Scientist: What surface does this minibinder cover on its target, a PAS domain-containing protein from Nisaea?

Colleague: A hydrophobic patch spanning strands, short helices and loops, with charged residues around its rim. The structures and outcomes are all computed, and no experiment supports them.

Scientist: The target sequence is MKLGEAWIEHQAMSEEFRGIWDTGLKLESPLLRAFLSYWRGKAGPEGLPARSDFDPVEMKRFLGNLFLVVPEKGADDFRYSLIGTKITDHVGIDNTGRTVGDVFGKPGLELYRSVRDERRPIRVHGFVEWRQKEFLSYESVILPLSDDAVNVNHFVGAMVFGAAED

The starting binder is MEIKEVIKLFASLSSDNKDELKSFQKKLLEFLNADDDDEKISKRDLLIIIFFHVSEENQEKIEKVVKKVN

In silico complex, binder last:
């Protein structure tokens, strides 16, 4: 059976998160394209960027659209360490401090495990239910980082939203 | 912005590394001197900068502070 890009309903999407995974990185947002390009400029030919490779001045335009994720100690799970204010303002929920498993279940866990294990970015896009009956489109990219050039020990993502809050 | 609070927070987290503190302070001053006032930058967004430049040991301490700033 062919599952195409529509097959991921039960594997990579929750009822509230409806995310479509895109390893082809066909980013539509200029901000996300700029952020991916920035990350690529920091990575060596065979490596991943470290956190210290990121310059505060160069990052200024991205900050509110960023979210930071770290591996959860003692579990094969992940935690949102910090979520930028443009994300929390648009979503209306601040998931900072929550685990990916709690927020998105198994599809979210598999998403971050894939980025960690395959050591490459992924684009995720779709809709988030907002105010129960409204849908807010989003586009995001999740980027692995390695402070020791061996282990993926951080993830930085960026997220933008489509039409304004209706 | 409360730049002094951000510097003080970083200093409290980098108790024994003077070079790391100097490097962060220099980068933060460069950040503040960049002329880009199109977006207001919250205290929370400044904490993102701190996460990129503190040791992993101190990241959990920053997570506790996030609950206090918006």
């Amino acid at each position: 059976m062919k599952l195409g890009e529509a097959w991921i309903e039960h594997q990579a999407m929750s009822e509230e998160f409806r995310g479509i995974w895109d390893t082809g990185l066909k980013l539509e947002s200029p901000l996300l394209r700029a952020f991916l390009s920035y990350w690529r400029g920091k990575a060596g030919p065979e490596g991943l960027p470290a956190r210290s490779d990121f310059d505060p001045v160069e990052m200024k335009r991205f900050l509110g659209n960023l979210f930071l994720v770290v591996p959860e100690k003692g579990a094969d799970d992940f935690r949102y360490s910090l979520i930028g204010t443009k994300i929390t303002d648009h979503v209306g929920i601040d998931n900072t401090g929550r685990t990916v498993g709690d927020v998105f279940g198994k599809p979210g866990l598999e998403l971050y495990r894939s980025v960690r294990d395959e050591r490459r970015p992924i684009r995720v896009h779709g809709f988030v239910e907002w105010r129960q009956k409204e849908f807010l489109s989003y586009e995001s990219v999740i980027l692995p980082l390695s402070d020791d050039a061996v282990n993926v020990n951080h993830f930085v993502g960026a997220m933008v939203f489509g039409a304004a809050e209706d | 912005m409360e730049i002094k609070e951000v510097i003080k927070l970083f200093a409290s987290l980098s108790s024994d590394n003077k070079d790391e503190l100097k490097s962060f302070q220099k980068k933060l001053l460069e950040f503040l001197n960049a002329d880009d006032d199109d977006e207001k930058i919250s205290k929370r967004d400044l904490l993102i900068i701190i996460f990129f430049h503190v040791s992993e040991e101190n990241q959990e301490k920053i997570e506790k502070v996030v609950k206090k700033v918006n």

Each variant builds on the best design so far. Would the binder bind better or worse after E57K+Q59L? Its Glu57 has no steady contact, and Gln59 hydrogen-bonds to target His154.

Colleague: Neither; predicted binding is similar, so the starting design stays. Leu59 packs on target Arg51 and His154, perhaps offsetting the lost hydrogen bond.

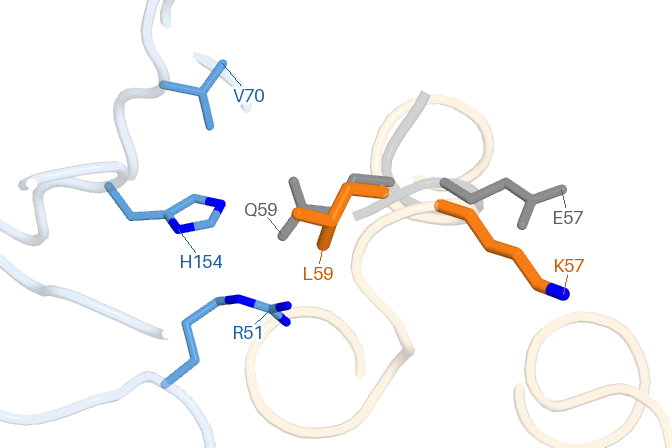
Q59L and E57K with target Arg51, Val70 and His154; old side chains are gray, new ones orange and target residues blue. Only one of the repeated predictions is pictured each time, with dashes for its possible hydrogen bonds; the description keeps to bonds found in a majority of the models.

Scientist: True or false: R44Y+L47V+I49T would boost affinity. Binder Arg44 forms a salt bridge with target Asp94 and a hydrogen bond with Thr96. Leu47 grazes target Leu82, and Ile49 packs on target Pro56 and Leu63.

Colleague: False; predicted affinity falls, and we drop them. No reliable pose emerges, though losing both a charge pair and hydrophobic bulk could explain it.

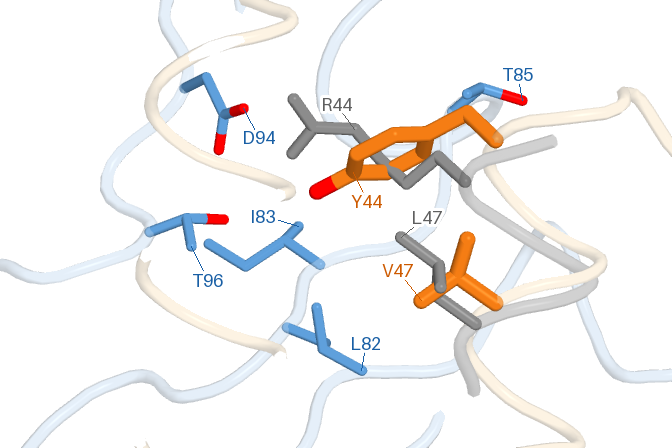
R44Y and L47V with target Leu82, Asp94 and Thr96.

Scientist: Should I expect F31V+D45E to leave binding intact or change it? Binder Phe31 rests on target Pro56, Val57, Lys60 and Leu63; Asp45 touches target Leu63 and hydrogen-bonds to Thr85.

Colleague: Change it for the better, the prediction says, so both carry forward. Val31 leaves target Leu63 but gains a backbone hydrogen bond with Lys60. The longer Glu45 holds target Thr85 and also reaches Gly64. Either could contribute.

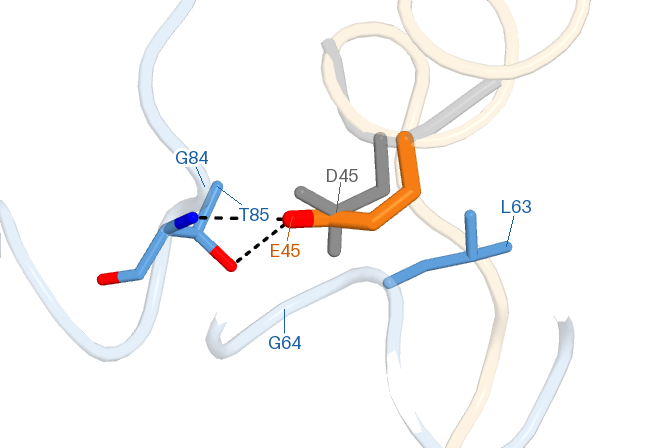
D45E with target Leu63, Gly64 and Thr85.

Scientist: Any binding penalty from L13I+L21K+S42T? Binder Leu13 and Leu21 lack steady contacts, and Ser42 skims target Thr85.

Colleague: None predicted, and no bonus, so they aren't kept. The replacements remain peripheral. Binder Glu45 trades target Thr85 for a hydrogen bond to the Gly64 backbone, apparently an even exchange.

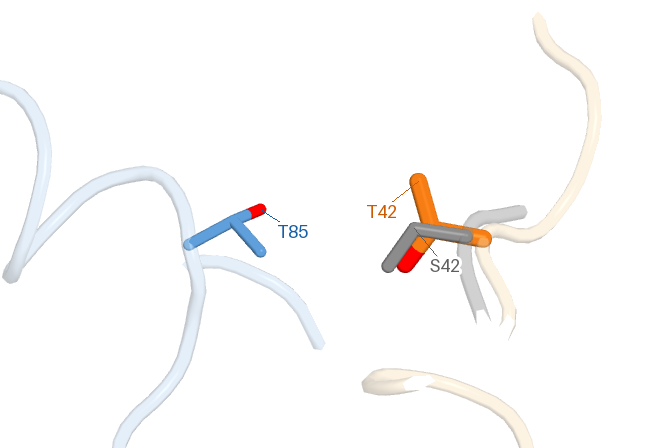
S42T with target Thr85.

Scientist: Would E45W+E60D be worth keeping? Binder Glu45 lies against target Leu63, Gly64 and Thr85, while Glu60 pairs with target Lys73.

Colleague: No, modelled binding declines. Trp45 shifts toward target Pro56 and Lys60, seemingly displacing binder Val31, and loses the Thr85 hydrogen bonds. Asp60 may be too short to reach target Lys73.

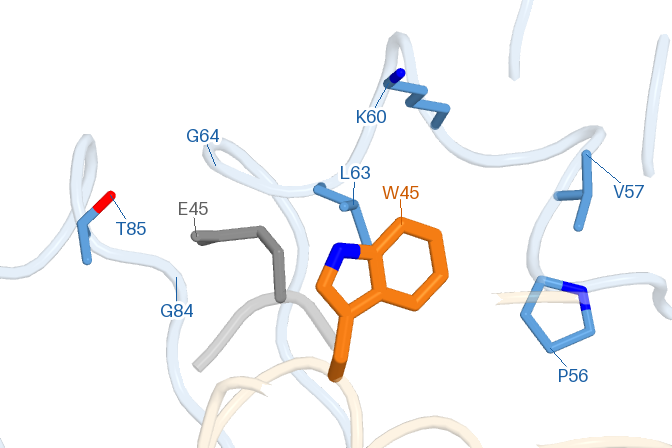
E45W with target Pro56, Lys60, Leu63 and Thr85.

Scientist: How would E39I+E45A+N70K change the interaction? Besides replacing binder Glu45, it alters Glu39, now without steady contact, and Asn70, which brushes target Asp94.

Colleague: It is predicted to weaken it, so we move on. Ile39 finds target Lys60 and Arg61, but Ala45 retains only target Leu63. Alanine has no side-chain group for hydrogen bonding, a plausible cost.

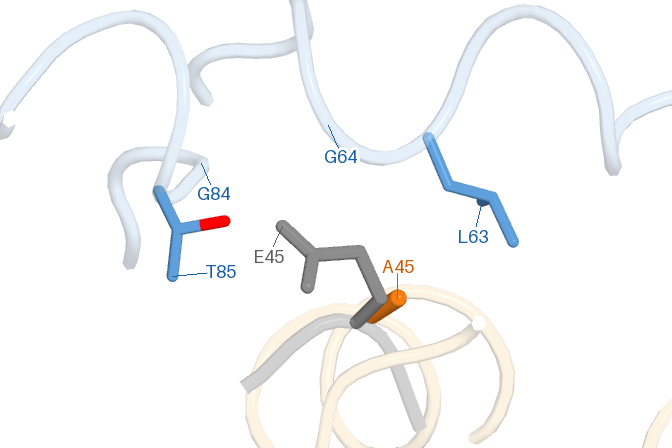
E45A with target Leu63, Gly64 and Thr85.

Scientist: Better or worse after I41E+E56H? Binder Ile41 packs on target Lys60, and Glu56 lightly touches target Arg51 and Asn153.

Colleague: Far worse in the prediction, with no trustworthy pose, so both are discarded. A charge at binder position 41 may spoil hydrophobic packing, but I can't separate the substitutions.

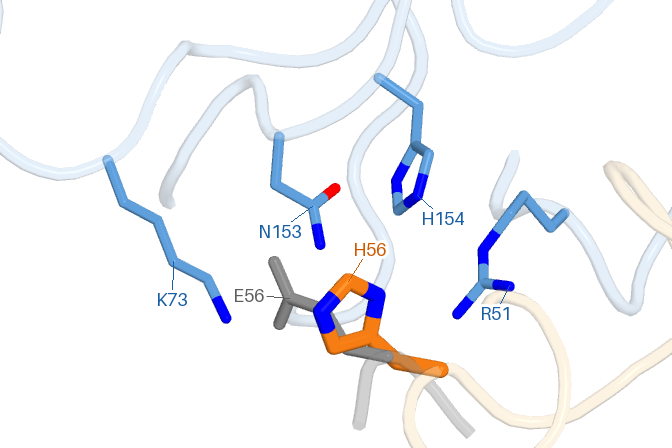
E56H, overlaid on the earlier pose, with target Arg51, Asn153 and His154.

Scientist: True or false: H53A+Q59L would raise affinity. Binder His53 packs on target Pro56 and hydrogen-bonds to the Phe54 backbone; Gln59 bonds to target His154.

Colleague: False; computed affinity drops, and neither stays. Ala53 loses contact, while Leu59 packs on target Arg51. Since Q59L appeared in a neutral variant, I suspect the missing histidine, though the backgrounds differ.

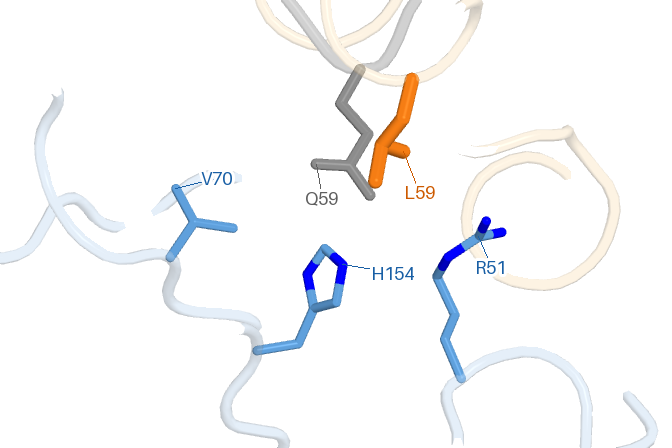
Q59L with target Arg51, Val70 and His154.

Scientist: Would R44K+F51L leave binding intact? Binder Arg44 bonds to target Asp94, Thr96 and the Ile83 backbone. Phe51 covers target Leu68, Val70, Ser81, Leu82 and His154.

Colleague: No, predicted binding worsens, so we pass. Lys44 keeps the salt bridge but misses target Thr96, and Leu51 loses target Val70 and His154. Arginine's branched tip and phenylalanine's broad ring probably each engage more of this surface.

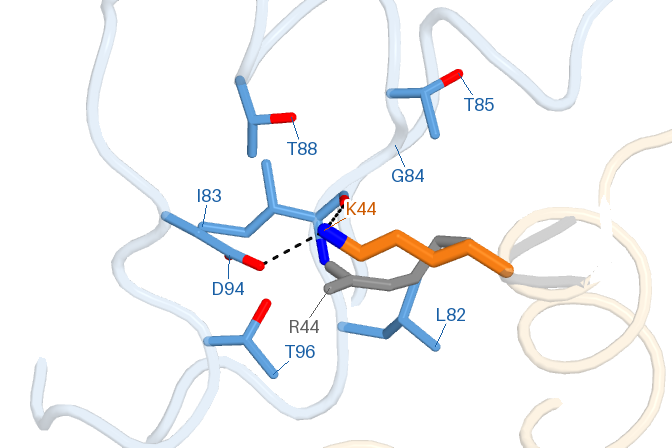
R44K with target Ile83, Asp94 and Thr96.

Scientist: Any penalty from V31T+R44M? Binder Val31 sits on target Pro56, Val57 and Lys60, and Arg44 has those same polar partners.

Colleague: Yes, a large predicted penalty, which rules them out. The pose is uncertain, but methionine cannot pair with target Asp94, and threonine brings a hydroxyl to a largely nonpolar contact.

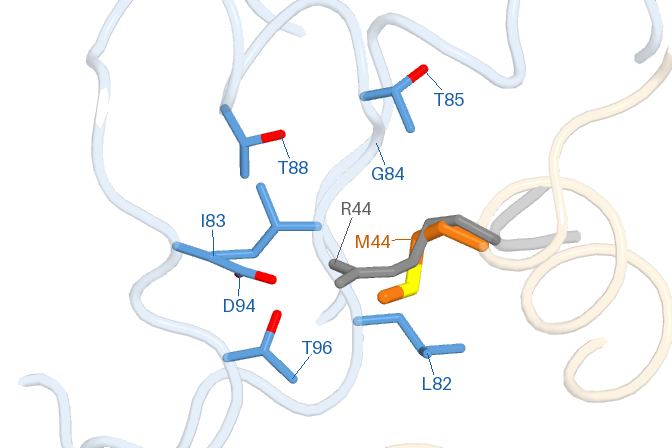
R44M with target Ile83, Asp94 and Thr96.

Scientist: Would E30W+R44M+E63K be worth adopting? Alongside binder Arg44, it replaces Glu30, which touches target Val57, and Glu63, which bonds to target Arg79 and Ser81.

Colleague: No, predicted binding falls sharply, again without a dependable pose. The salt bridges to target Asp94 and Arg79 both become impossible, and Lys63 might repel that arginine.

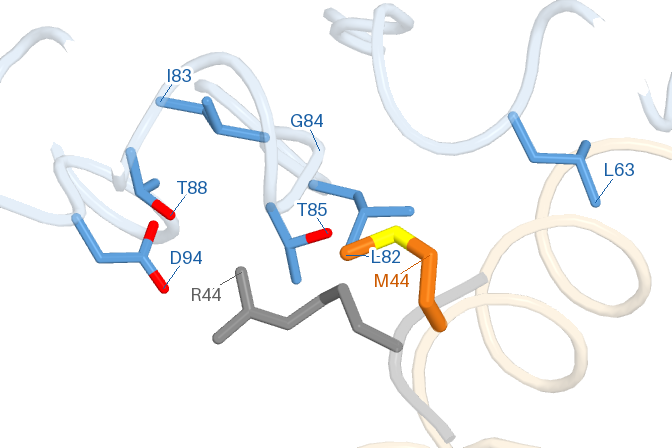
R44M with target Leu82, Thr85 and Asp94.

Scientist: How would E56K+I62F change the interaction? Binder Glu56 grazes target Arg51 and Asn153, and Ile62 only just reaches target Leu82.

Colleague: It would strengthen it, by prediction, making this the best design so far. Phe62 packs on target Leu82, and Lys56 lightly touches target Arg51 and Asp147. The larger ring may fill a gap, while lysine may suit the nearby aspartate better.

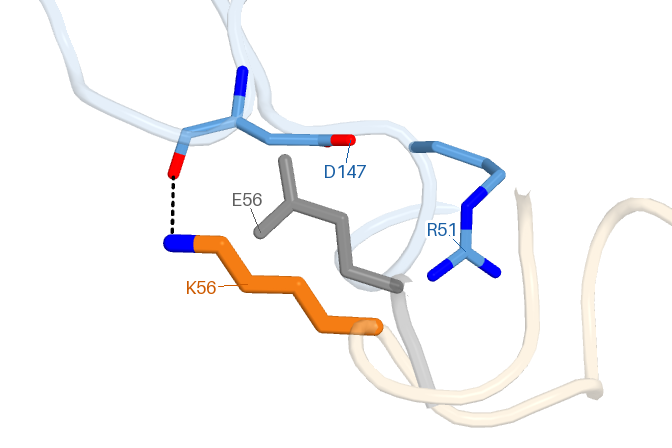
E56K with target Arg51 and Asp147, the earlier binder overlaid on the new pose.

Scientist: Better or worse with L32E+I49V+V54I? Binder Leu32 brushes target Lys60, Ile49 packs on target Pro56 and Leu63, and Val54's backbone bonds to target Arg51.

Colleague: Better, as modelled, and all are kept. Glu32 gains a backbone hydrogen bond with target Lys60, whose charge it may also complement. Val49 retains only target Pro56, and Ile54 preserves the Arg51 bond. The contacts don't clearly explain the gain.

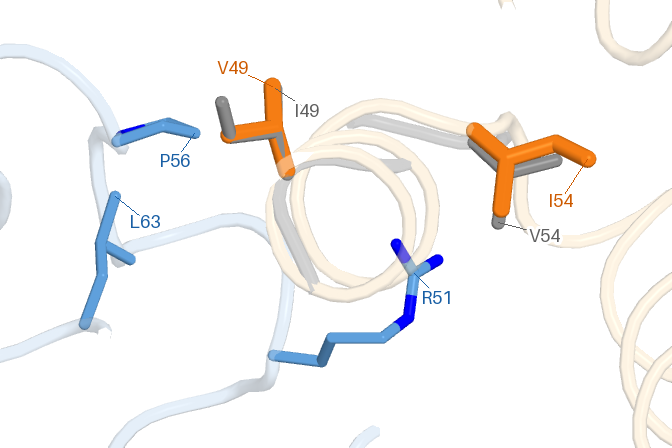
I49V and V54I with target Arg51, Pro56 and Leu63.

Scientist: True or false: I54P+K56R would boost affinity. Binder Ile54 has that backbone bond to target Arg51, and Lys56 skims target Arg51 and Asp147.

Colleague: False; predicted affinity drops steeply, so both go. Pro54 loses the bond, as does binder Phe52's backbone, and Arg56 only grazes target Arg51. Proline's rigid ring may distort this turn.

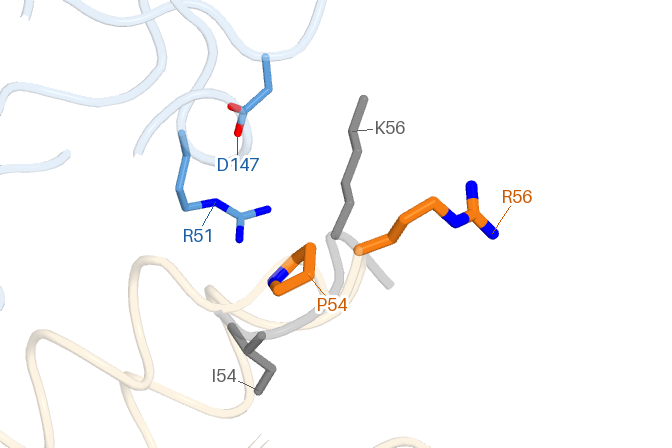
I54P and K56R with target Arg51 and Asp147.

Scientist: Should V49F+V66Y leave binding intact or change it? Binder Val49 touches target Pro56, and Val66 touches target Leu82.

Colleague: Change it, much for the worse in the model, so the valines stay. Tyr66 still meets target Leu82, and Phe49 adds target Val57 and Leu63. But binder Val31 loses target Pro56, and Glu32 and Ile41 lose target Lys60, suggesting the added bulk pushes neighbors away.

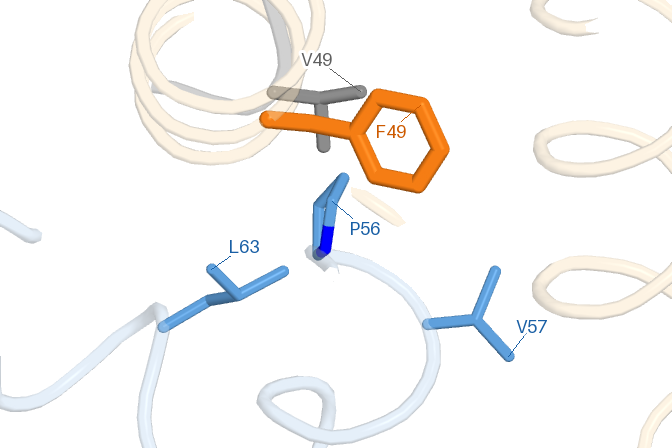
V49F with target Pro56, Val57 and Leu63.

Scientist: Any penalty from I41L+Q59L? Binder Ile41 packs on target Lys60, and Gln59 now hydrogen-bonds to target Arg51 and His154.

Colleague: None; it's a predicted bonus, and both stay. Leu41 moves onto target Leu63, a good hydrophobic match, while Leu59 packs on target Arg51 without those hydrogen bonds. Earlier variants with Q59L brought no gain, so Leu41 or the changed surroundings may be responsible.

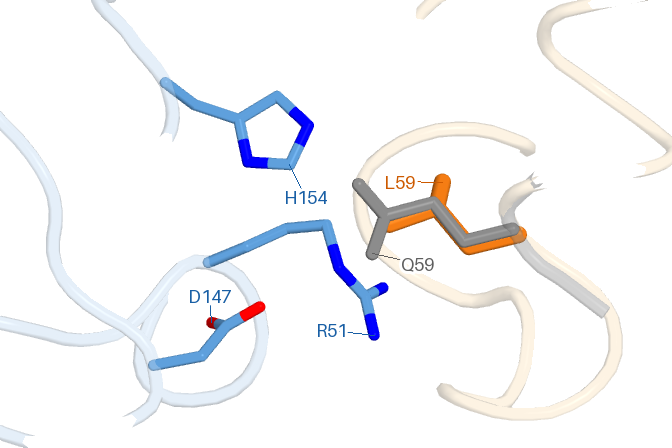
Q59L with target Arg51, Asp147 and His154.

Scientist: Which design is best overall?

Colleague: This last one, combining F31V+L32E+I41L+D45E+I49V+V54I+E56K+Q59L+I62F. Its modelled interface is confident, and predicted binding is far better than at the start.

Its sequence is MEIKEVIKLFASLSSDNKDELKSFQKKLLEVENADDDDEKLSKRELLIVIFFHISKENLEKFEKVVKKVN

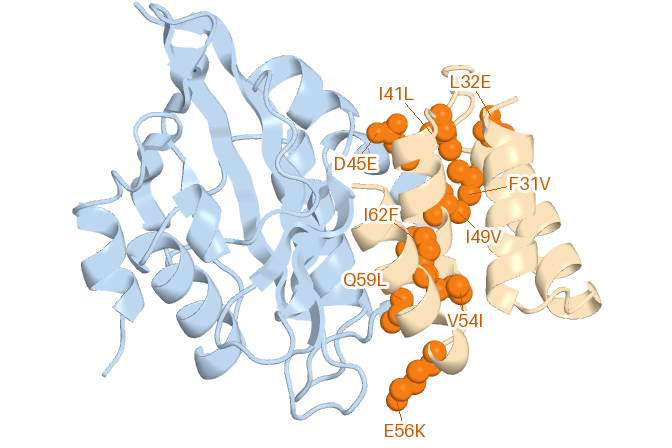
The final complex, with the target pale blue, the binder pale orange and substituted side chains as orange spheres.

Scientist: So what does this target want from a binder?

Colleague: The predictions favor a hydrophobic center, with binder Ile48, Phe51 and Phe52 over target Leu68, and Phe62 on target Leu82. Modest aliphatic side chains at binder positions 31, 41 and 49 suit the stretch from target Pro56 to Leu63. Around that, they favor binder Arg44 for target Asp94 and Thr96, Glu45 for target Thr85, Glu60 for target Lys73, and a backbone near position 54 that can bond to target Arg51.

They disfavor replacing binder Arg44 or His53, large aromatics at 45 or 49, alanine at 45, an acid at 41 and proline at 54. Those substitutions all came with others, so each individual preference remains an inference.